# Designing a minibinder against a TPM domain-containing protein

A protein surface that mixes acidic, basic and aromatic side chains sets a binder a difficult problem. The binder must cover nonpolar patches while offering partners to the polar groups it takes out of water. Here that surface belongs to a TPM domain-containing protein, possibly one domain of a longer chain, and the binder has 73 residues. All structures and outcomes below come from computed predictions, not from measured binding.

Target: MSIKRIARHLVQHHWRAKQIFPPAVLARIEQAIRQGEATHSGQVRFVVEGALDGAPLFRNQPARERALDVFSQLRIWDTAHNNGVLIYLLLADRDVEIVADRGIHAKVGGEGWESICRAMEAEFASGKFERGVIGGIAAVSRELSRHFPPQGPHANELPDAPLVM

Starting binder: QRRLSPEEKAEFDRLYDRFEAKRGRLRRPVRAVYASNSKEPDENGRIVLRVFLIDENEEAREITLEELEALVA

Here is the predicted structure of the unmutated complex.
């Protein structure tokens, strides 16, 4: 039943995401995304949401469905080669979801992303949020570099800066 | 070098906002709606918006912008 989850999200303070991801940590995460960009032609975005609220929480929206909504809202699909990847963390659930556009999903498959998610969640379970996120970004970047090598100077189509929702 | 038209992007954003506002009141259950670009240009040389709907069985299918508009009408 969803009552325990709803309660957990309601008691999760917005400031907790900012405590775990202060500006210095966000800057290091952004740097990791930028460093990965040198090794591939894809586009990576990291988003953390502290907890669901409002209608998504009231309808008990699963983290996967929320990640698809965020992918759409942030236009992560809007890349020339369908090579956008969202790494979404729902902090109240400690749930990581990776949503990849069709061009990448066709080459990596769901099992590859799931392994990365499990590794990130293991780090989060021991309180190592920055390490988990940077490791996940590095792992996603390696998958992107295998299938989408750099093609010389290329436009950065998505912001590298993480988003705290 | 061909890019998606700004008009199609704006239309999708408007319809997505309506989908989100009406999600619990839709005539049929829809779990998610998202978009993608075509990889190759159409017969007119344009990169086109492709829209996808995730149904109650978690199966994705492609729909048109007109179908999305009808869904959120």
């Amino acid at each position: 039943m969803s009552i325990k989850r709803i309660a957990r999200h309601l008691v999760q303070h917005h400031w907790r995401a900012k405590q775990i991801f202060p500006p210095a940590v966000l800057a290091r995460i952004e740097q990791a995304i930028r460093q990965g960009e040198a090794t591939h032609s894809g586009q990576v975005r990291f988003v953390v949401e502290g907890a669901l609220d409002g209608a998504p929480l009231f309808r008990n929206q699963p983290a996967r469905e929320r990640a698809l909504d965020v992918f759409s809202q942030l236009r992560i699909w809007d890349t020339a080669h369908n090579n956008g990847v969202l790494i979404y963390l729902l902090l109240a659930d400690r749930d990581v979801e990776i949503v990849a556009d069709r061009g990448i999903h066709a080459k990596v498959g769901g099992e590859g992303w799931e392994s990365i998610c499990r590794a990130m969640e293991a780090e989060f379970a021991s309180g190592k949020f920055e390490r988990g996120v940077i490791g996940g970004i590095a792992a996603v970047s390696r998958e992107l570099s295998r299938h989408f090598p750099p093609q010389g100077p290329h436009a950065n189509e998505l912001p590298d800066a993480p988003l705290v929702m | 070098q061909r890019r998606l038209s700004p008009e199609e992007k704006a239309e999708f954003d408007r319809l997505y906002d309506r989908f989100e506002a009406k999600r619990g009141r839709l005539r049929r259950p829809v779990r998610a709606v998202y978009a993608s670009n075509s990889k190759e240009p159409d017969e007119n040389g344009r990169i086109v918006l492709r829209v996808f709907l995730i149904d109650e069985n978690e199966e994705a299918r492609e729909i048109t912008l007109e179908e999305l508009e009808a869904l959120v009408a």

The model cannot place the starting binder reliably on the target. Each mutant is made from the incumbent, the best design so far, and compared with it. Mutations always refer to binder residues.

Mutant 1. Ser38Ile, in a loop, is predicted to be damaging. A small hydroxyl side chain gives way to a branched hydrocarbon, which usually needs a nonpolar partner. Neither version docks reliably, so no contact explains the result.

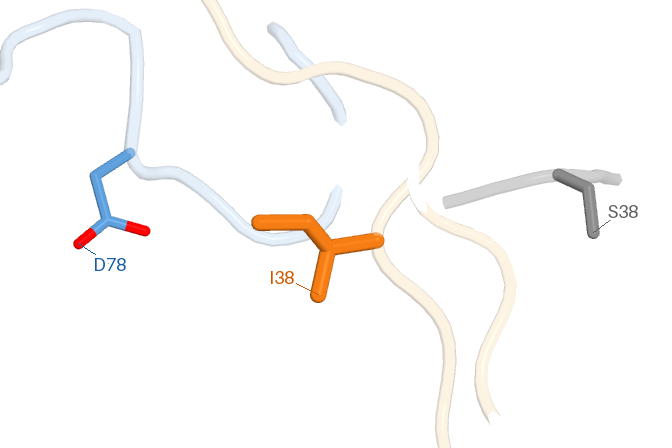
Ser38Ile near target Asp78, with the old binder laid onto the new pose and, as in all close-ups, the old side chain gray, the new orange and target residues blue. Only one of the repeated predictions is pictured each time, with dashes for its possible hydrogen bonds; some don't hold up in repeat predictions, and the text doesn't count them.

Mutant 2. With Tyr16His in the first helix, Ser36Thr in the first strand and Lys39Arg in a loop, predicted affinity decreases. The mutations keep a ring, a hydroxyl and a positive charge, respectively. The pose stays uncertain, and none can be blamed individually.

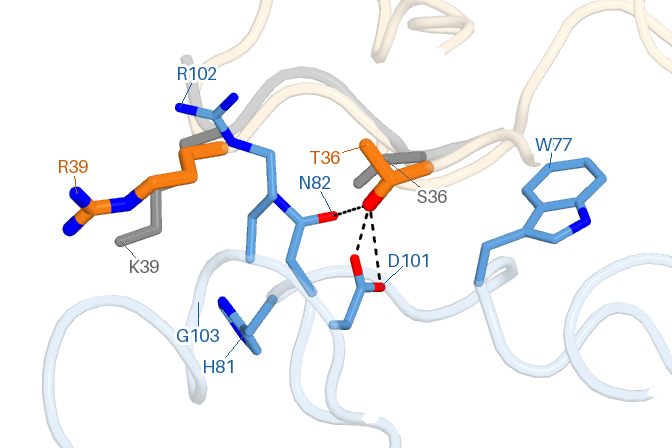
Ser36Thr and Lys39Arg with target Trp77, Asn82, Asp101 and Arg102.

Mutant 3. Combining Leu4Asp, near the N terminus, with Phe12His and Tyr16Glu in the first helix makes binding less likely, by the model. Large hydrophobic groups become polar or charged, plausibly leaving less surface to bury, although there is no dependable complex in which to check.

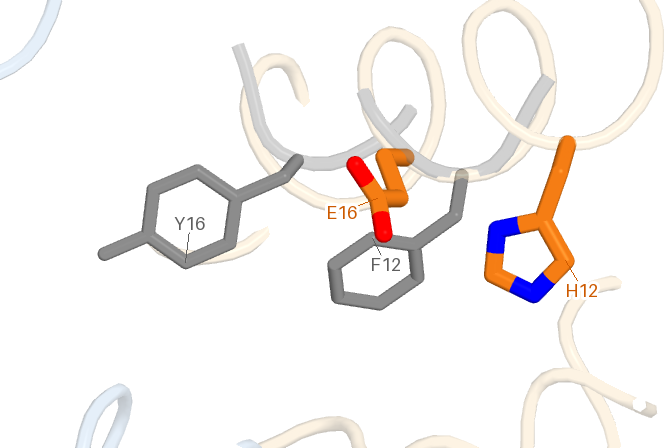
Tyr16Glu and Phe12His, with no target residue near enough to draw.

Mutant 4. Ala35Glu, in the first strand, lowers predicted affinity. A methyl group becomes a longer, negative side chain that is costly to remove from water. Its position against the target remains unresolved.

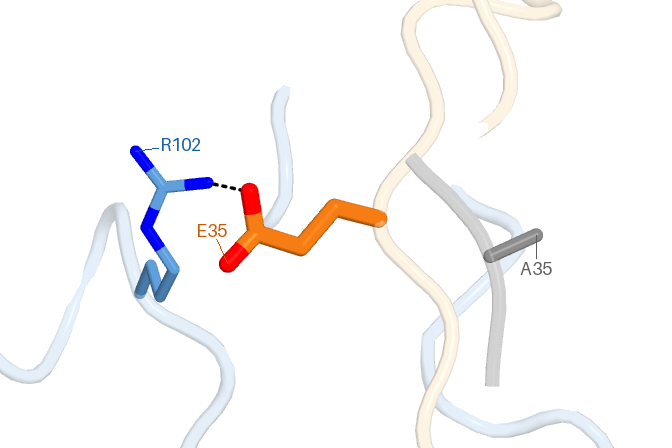
Ala35Glu with target Arg102.

Mutant 5. The loop mutations Leu4Tyr and Lys39His, together with Asn37Ala in the first strand, are predicted to be damaging. They add rings while removing an amide and a full positive charge. No settled interface emerges to separate their effects.

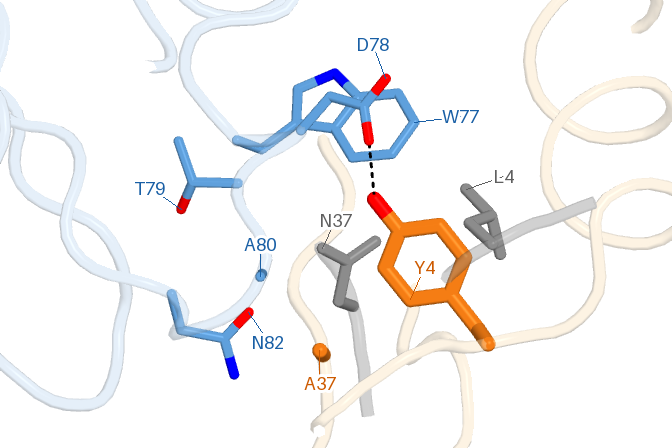
Asn37Ala and Leu4Tyr with target Trp77, Asp78, Thr79, Ala80 and Asn82.

Mutant 6. After Arg23Asn in the first helix, the design is less likely to bind, by the model. Asparagine lacks arginine's reach and charge, but with the docking still uncertain, no lost salt bridge can be identified.

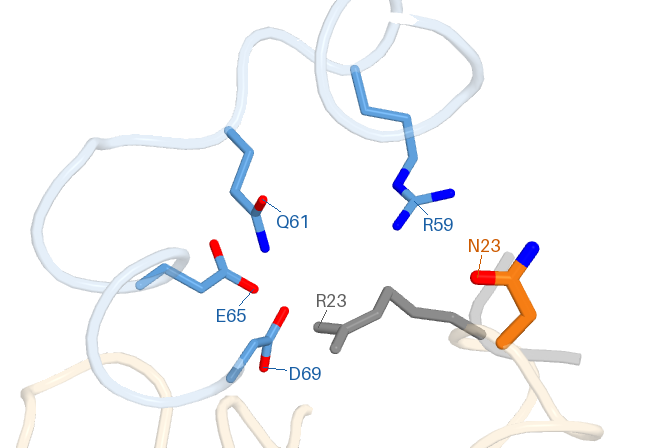
Arg23Asn with target Arg59, Gln61, Glu65 and Asp69.

Mutant 7. Predicted affinity decreases with Ala32Val, in the first strand. Valine generally suits strands, yet this preference does not give the binder a defined place on the target.

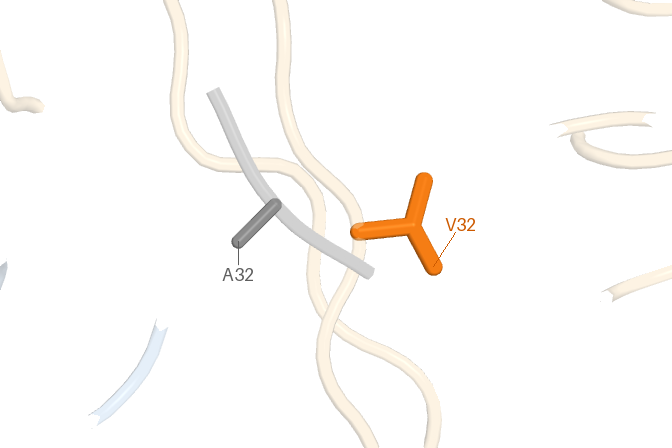
Ala32Val, with no target residue within drawing range.

Mutant 8. Asp13Gly in the first helix, with Arg31Lys and Ala35Leu in the first strand, is predicted to be damaging. Glycine removes a charge and may loosen the helix, lysine offers fewer hydrogen-bond donors, and leucine adds bulk. Without a reliable pose, any of these could be responsible.

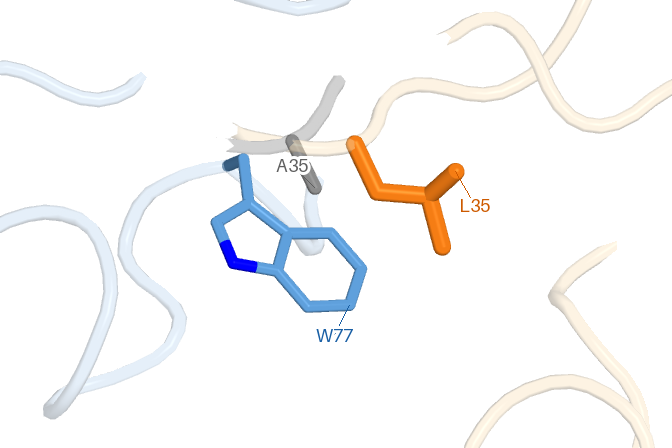
Ala35Leu with target Trp77.

Mutant 9. Lys9Glu, in the first helix, makes the design less likely to bind, by the model. The charge reverses from positive to negative, but neither side chain has an identifiable target partner.

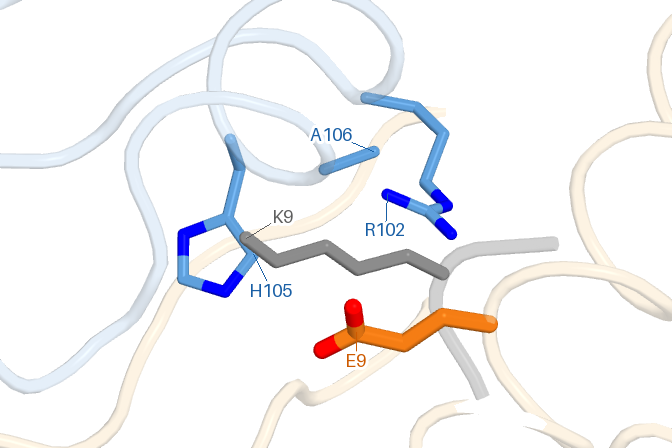
Lys9Glu with target Arg102, His105 and Ala106.

Mutant 10. Tyr16Phe, also in the first helix, decreases predicted affinity. Only a hydroxyl is removed, which suggests that this group is useful, though the uncertain docking cannot show how.

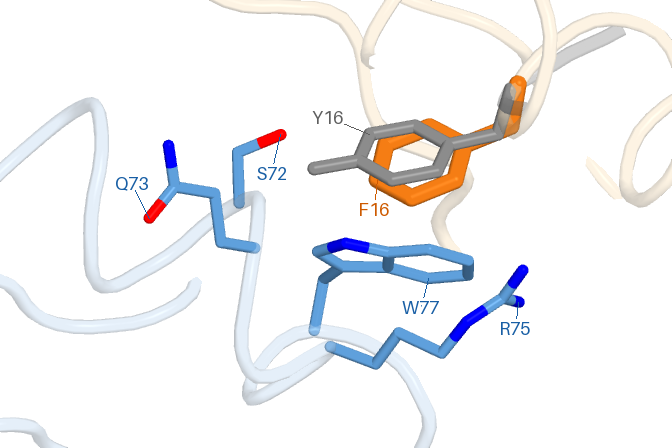
Tyr16Phe with target Ser72, Gln73, Arg75 and Trp77.

Mutant 11. Phe12Pro and Tyr16Leu in the first helix, plus Ala32Leu in the first strand, are together predicted to be damaging. Aromatic rings disappear, and proline tends to break helices. These are possible causes only, since the complex remains ill defined.

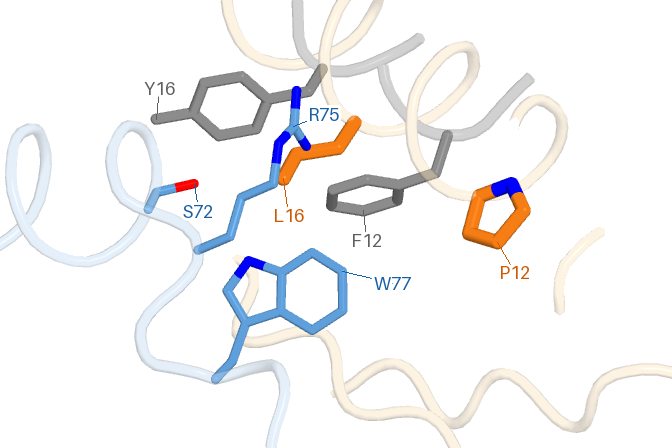
Tyr16Leu and Phe12Pro with target Ser72, Arg75 and Trp77.

Mutant 12. With Ala32Phe in the first strand, predicted affinity decreases. The binder again finds no settled position. Every larger residue tried here has accompanied a decline, hinting that a small side chain fits best. The starting design is still the incumbent.

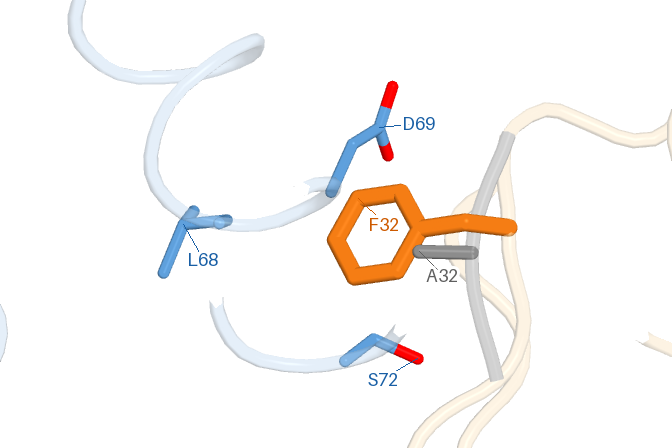
Ala32Phe with target Leu68, Asp69 and Ser72.

Mutant 13. Phe52Tyr, in the second strand, is predicted to be advantageous. The binder now takes up a defined pose, with Tyr52 resting against target Arg102. Aromatic rings make good neighbours for arginine, but phenylalanine has a ring too, so this contact does not explain the hydroxyl's benefit. This mutant becomes the incumbent.

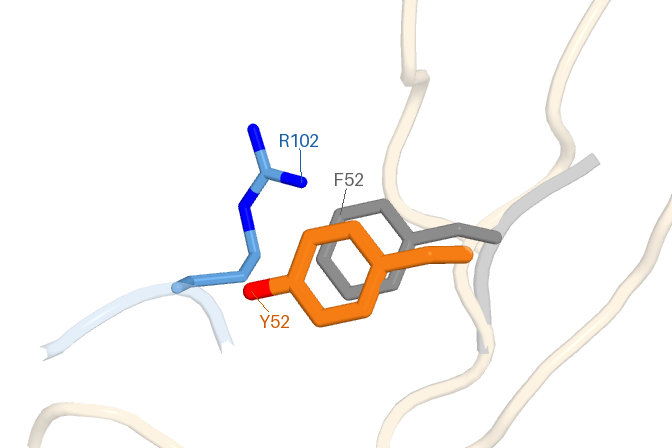
Phe52Tyr with target Arg102.

Mutant 14. Tyr52Ile, at the same position, increases predicted affinity greatly. Isoleucine still lies against target Arg102, so that contact needs no ring. Binder Ser36 and the backbone of Asn37 gain hydrogen bonds to Arg102, while binder Lys39 comes close to its like charge. Binder Asn37 loses its hydrogen bond to target Asn82, and binder Leu49 leaves target Trp77. The smaller side chain may, in this background, let the first strand settle around the arginine. Ile52 is carried forward.

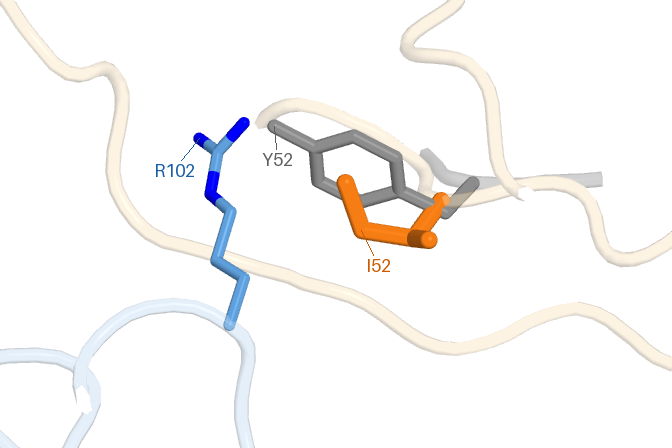
Tyr52Ile with target Arg102.

Mutant 15. Lys39Met, in the loop after the first strand, is predicted to be damaging. Methionine keeps lysine's packing against target Arg102 and removes the like-charge pairing, which would ordinarily help. Elsewhere, binder Arg3 gains a hydrogen bond to the backbone of target Asp78, but binder Glu58 loses a salt bridge with target Arg64. That loss may contribute, though the local contacts do not explain the decline. Lys39 stays.

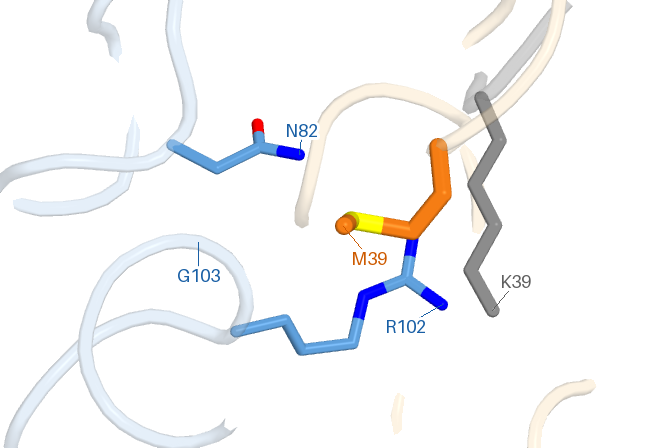
Lys39Met with target Asn82, Arg102 and Gly103.

Mutant 16. Ala35Val, in the first strand, makes the design far less likely to bind, by the model. The alanine sits against target Trp77, and with valine the binder no longer docks reliably. The extra methyl groups may not fit the arrangement that this incumbent adopts, so the mutant is set aside.

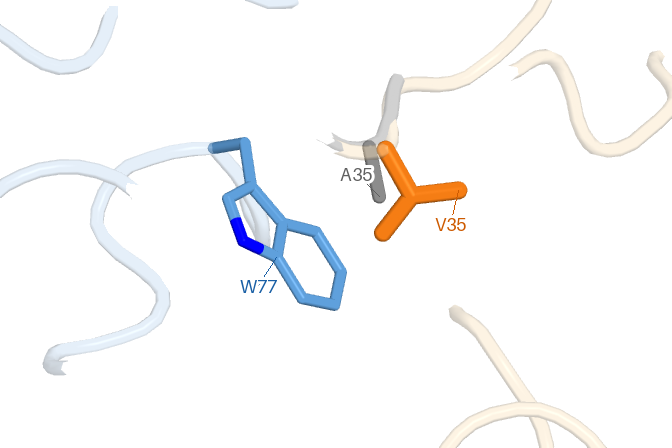
Ala35Val with target Trp77.

Mutant 17. With Lys9Arg in the first helix, Ala35Val in the first strand and Ile52Tyr in the second, predicted affinity increases. Val35 now touches target Ser72 as well as Trp77, and its backbone hydrogen-bonds to Ser72. Arg9 stays against the positive target Arg75 but gives up lysine's packing with Trp77 and Asp78 and its salt bridge to Asp78. Tyr52, unlike isoleucine, has no lasting target contact.

Binder Gln1 gains hydrogen bonds to target Asn82 and the Thr79 backbone, and touches Ala80. Binder Tyr16 loses hydrogen bonds to the side chains of target Asp69 and Gln73, and binder Arg23 loses its salt bridge with target Glu65. These scattered changes suggest a shifted pose that accommodates valine, but no single mutation can take the credit. All three are kept.

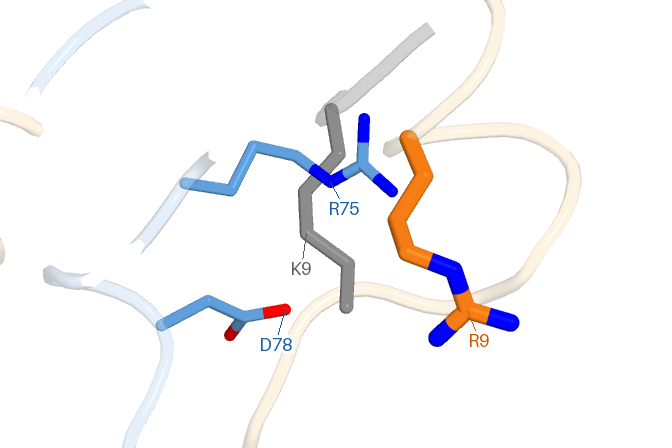
Lys9Arg with target Arg75 and Asp78.

Mutant 17 is the best design overall. It differs from the start by Lys9Arg, Ala35Val and Phe52Tyr, has a well-defined modelled interface and is predicted to be far more likely to bind.

Final binder: QRRLSPEERAEFDRLYDRFEAKRGRLRRPVRAVYVSNSKEPDENGRIVLRVYLIDENEEAREITLEELEALVA

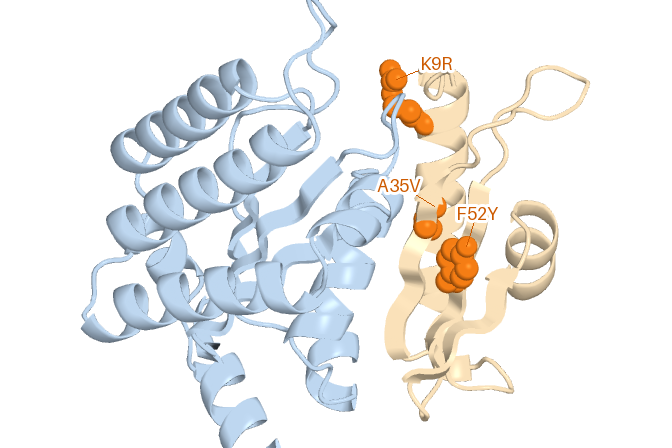
The final complex, with the target pale blue, the binder pale orange and side chains that differ from the start as orange spheres.

## What this target wants from a binder

The predictions favor a hydrophobic cluster around target Trp77, supplied by binder Leu4, Phe12, Val35 and Leu49. The first strand follows the target's helical surface, with Ala32 against Glu65 and Leu68, Tyr34 against Phe71, and the backbones of Val33 and Val35 hydrogen-bonding to Ser72.

Around this core, the model favors polar partners. Binder Ser36 hydrogen-bonds to target Asp101 and Arg102, Asn37 to target Asn82, and Tyr16 to the backbone of target Asp69. Binder Gln1 and Arg3 reach the target loop around Asp78 and Thr79. Acidic binder residues Asp13 and Glu20 pair with target Arg75 and Arg59, while basic Arg23 and Arg31 pair with target Asp69 and Glu65. Most of these roles are read from the final model and were not tested singly.

The predictions discourage enlarging position 32, putting an acid at 9 or 35, and removing the hydroxyl at 16 or the arginine at 23, although those mutants all lack a reliable pose. Removing a nearby like charge is no guarantee of improvement, as Lys39Met shows. Positions 35 and 52 are best judged in context: the model favors alanine at 35 alongside Ile52 and Lys9, yet accepts valine alongside Tyr52 and Arg9.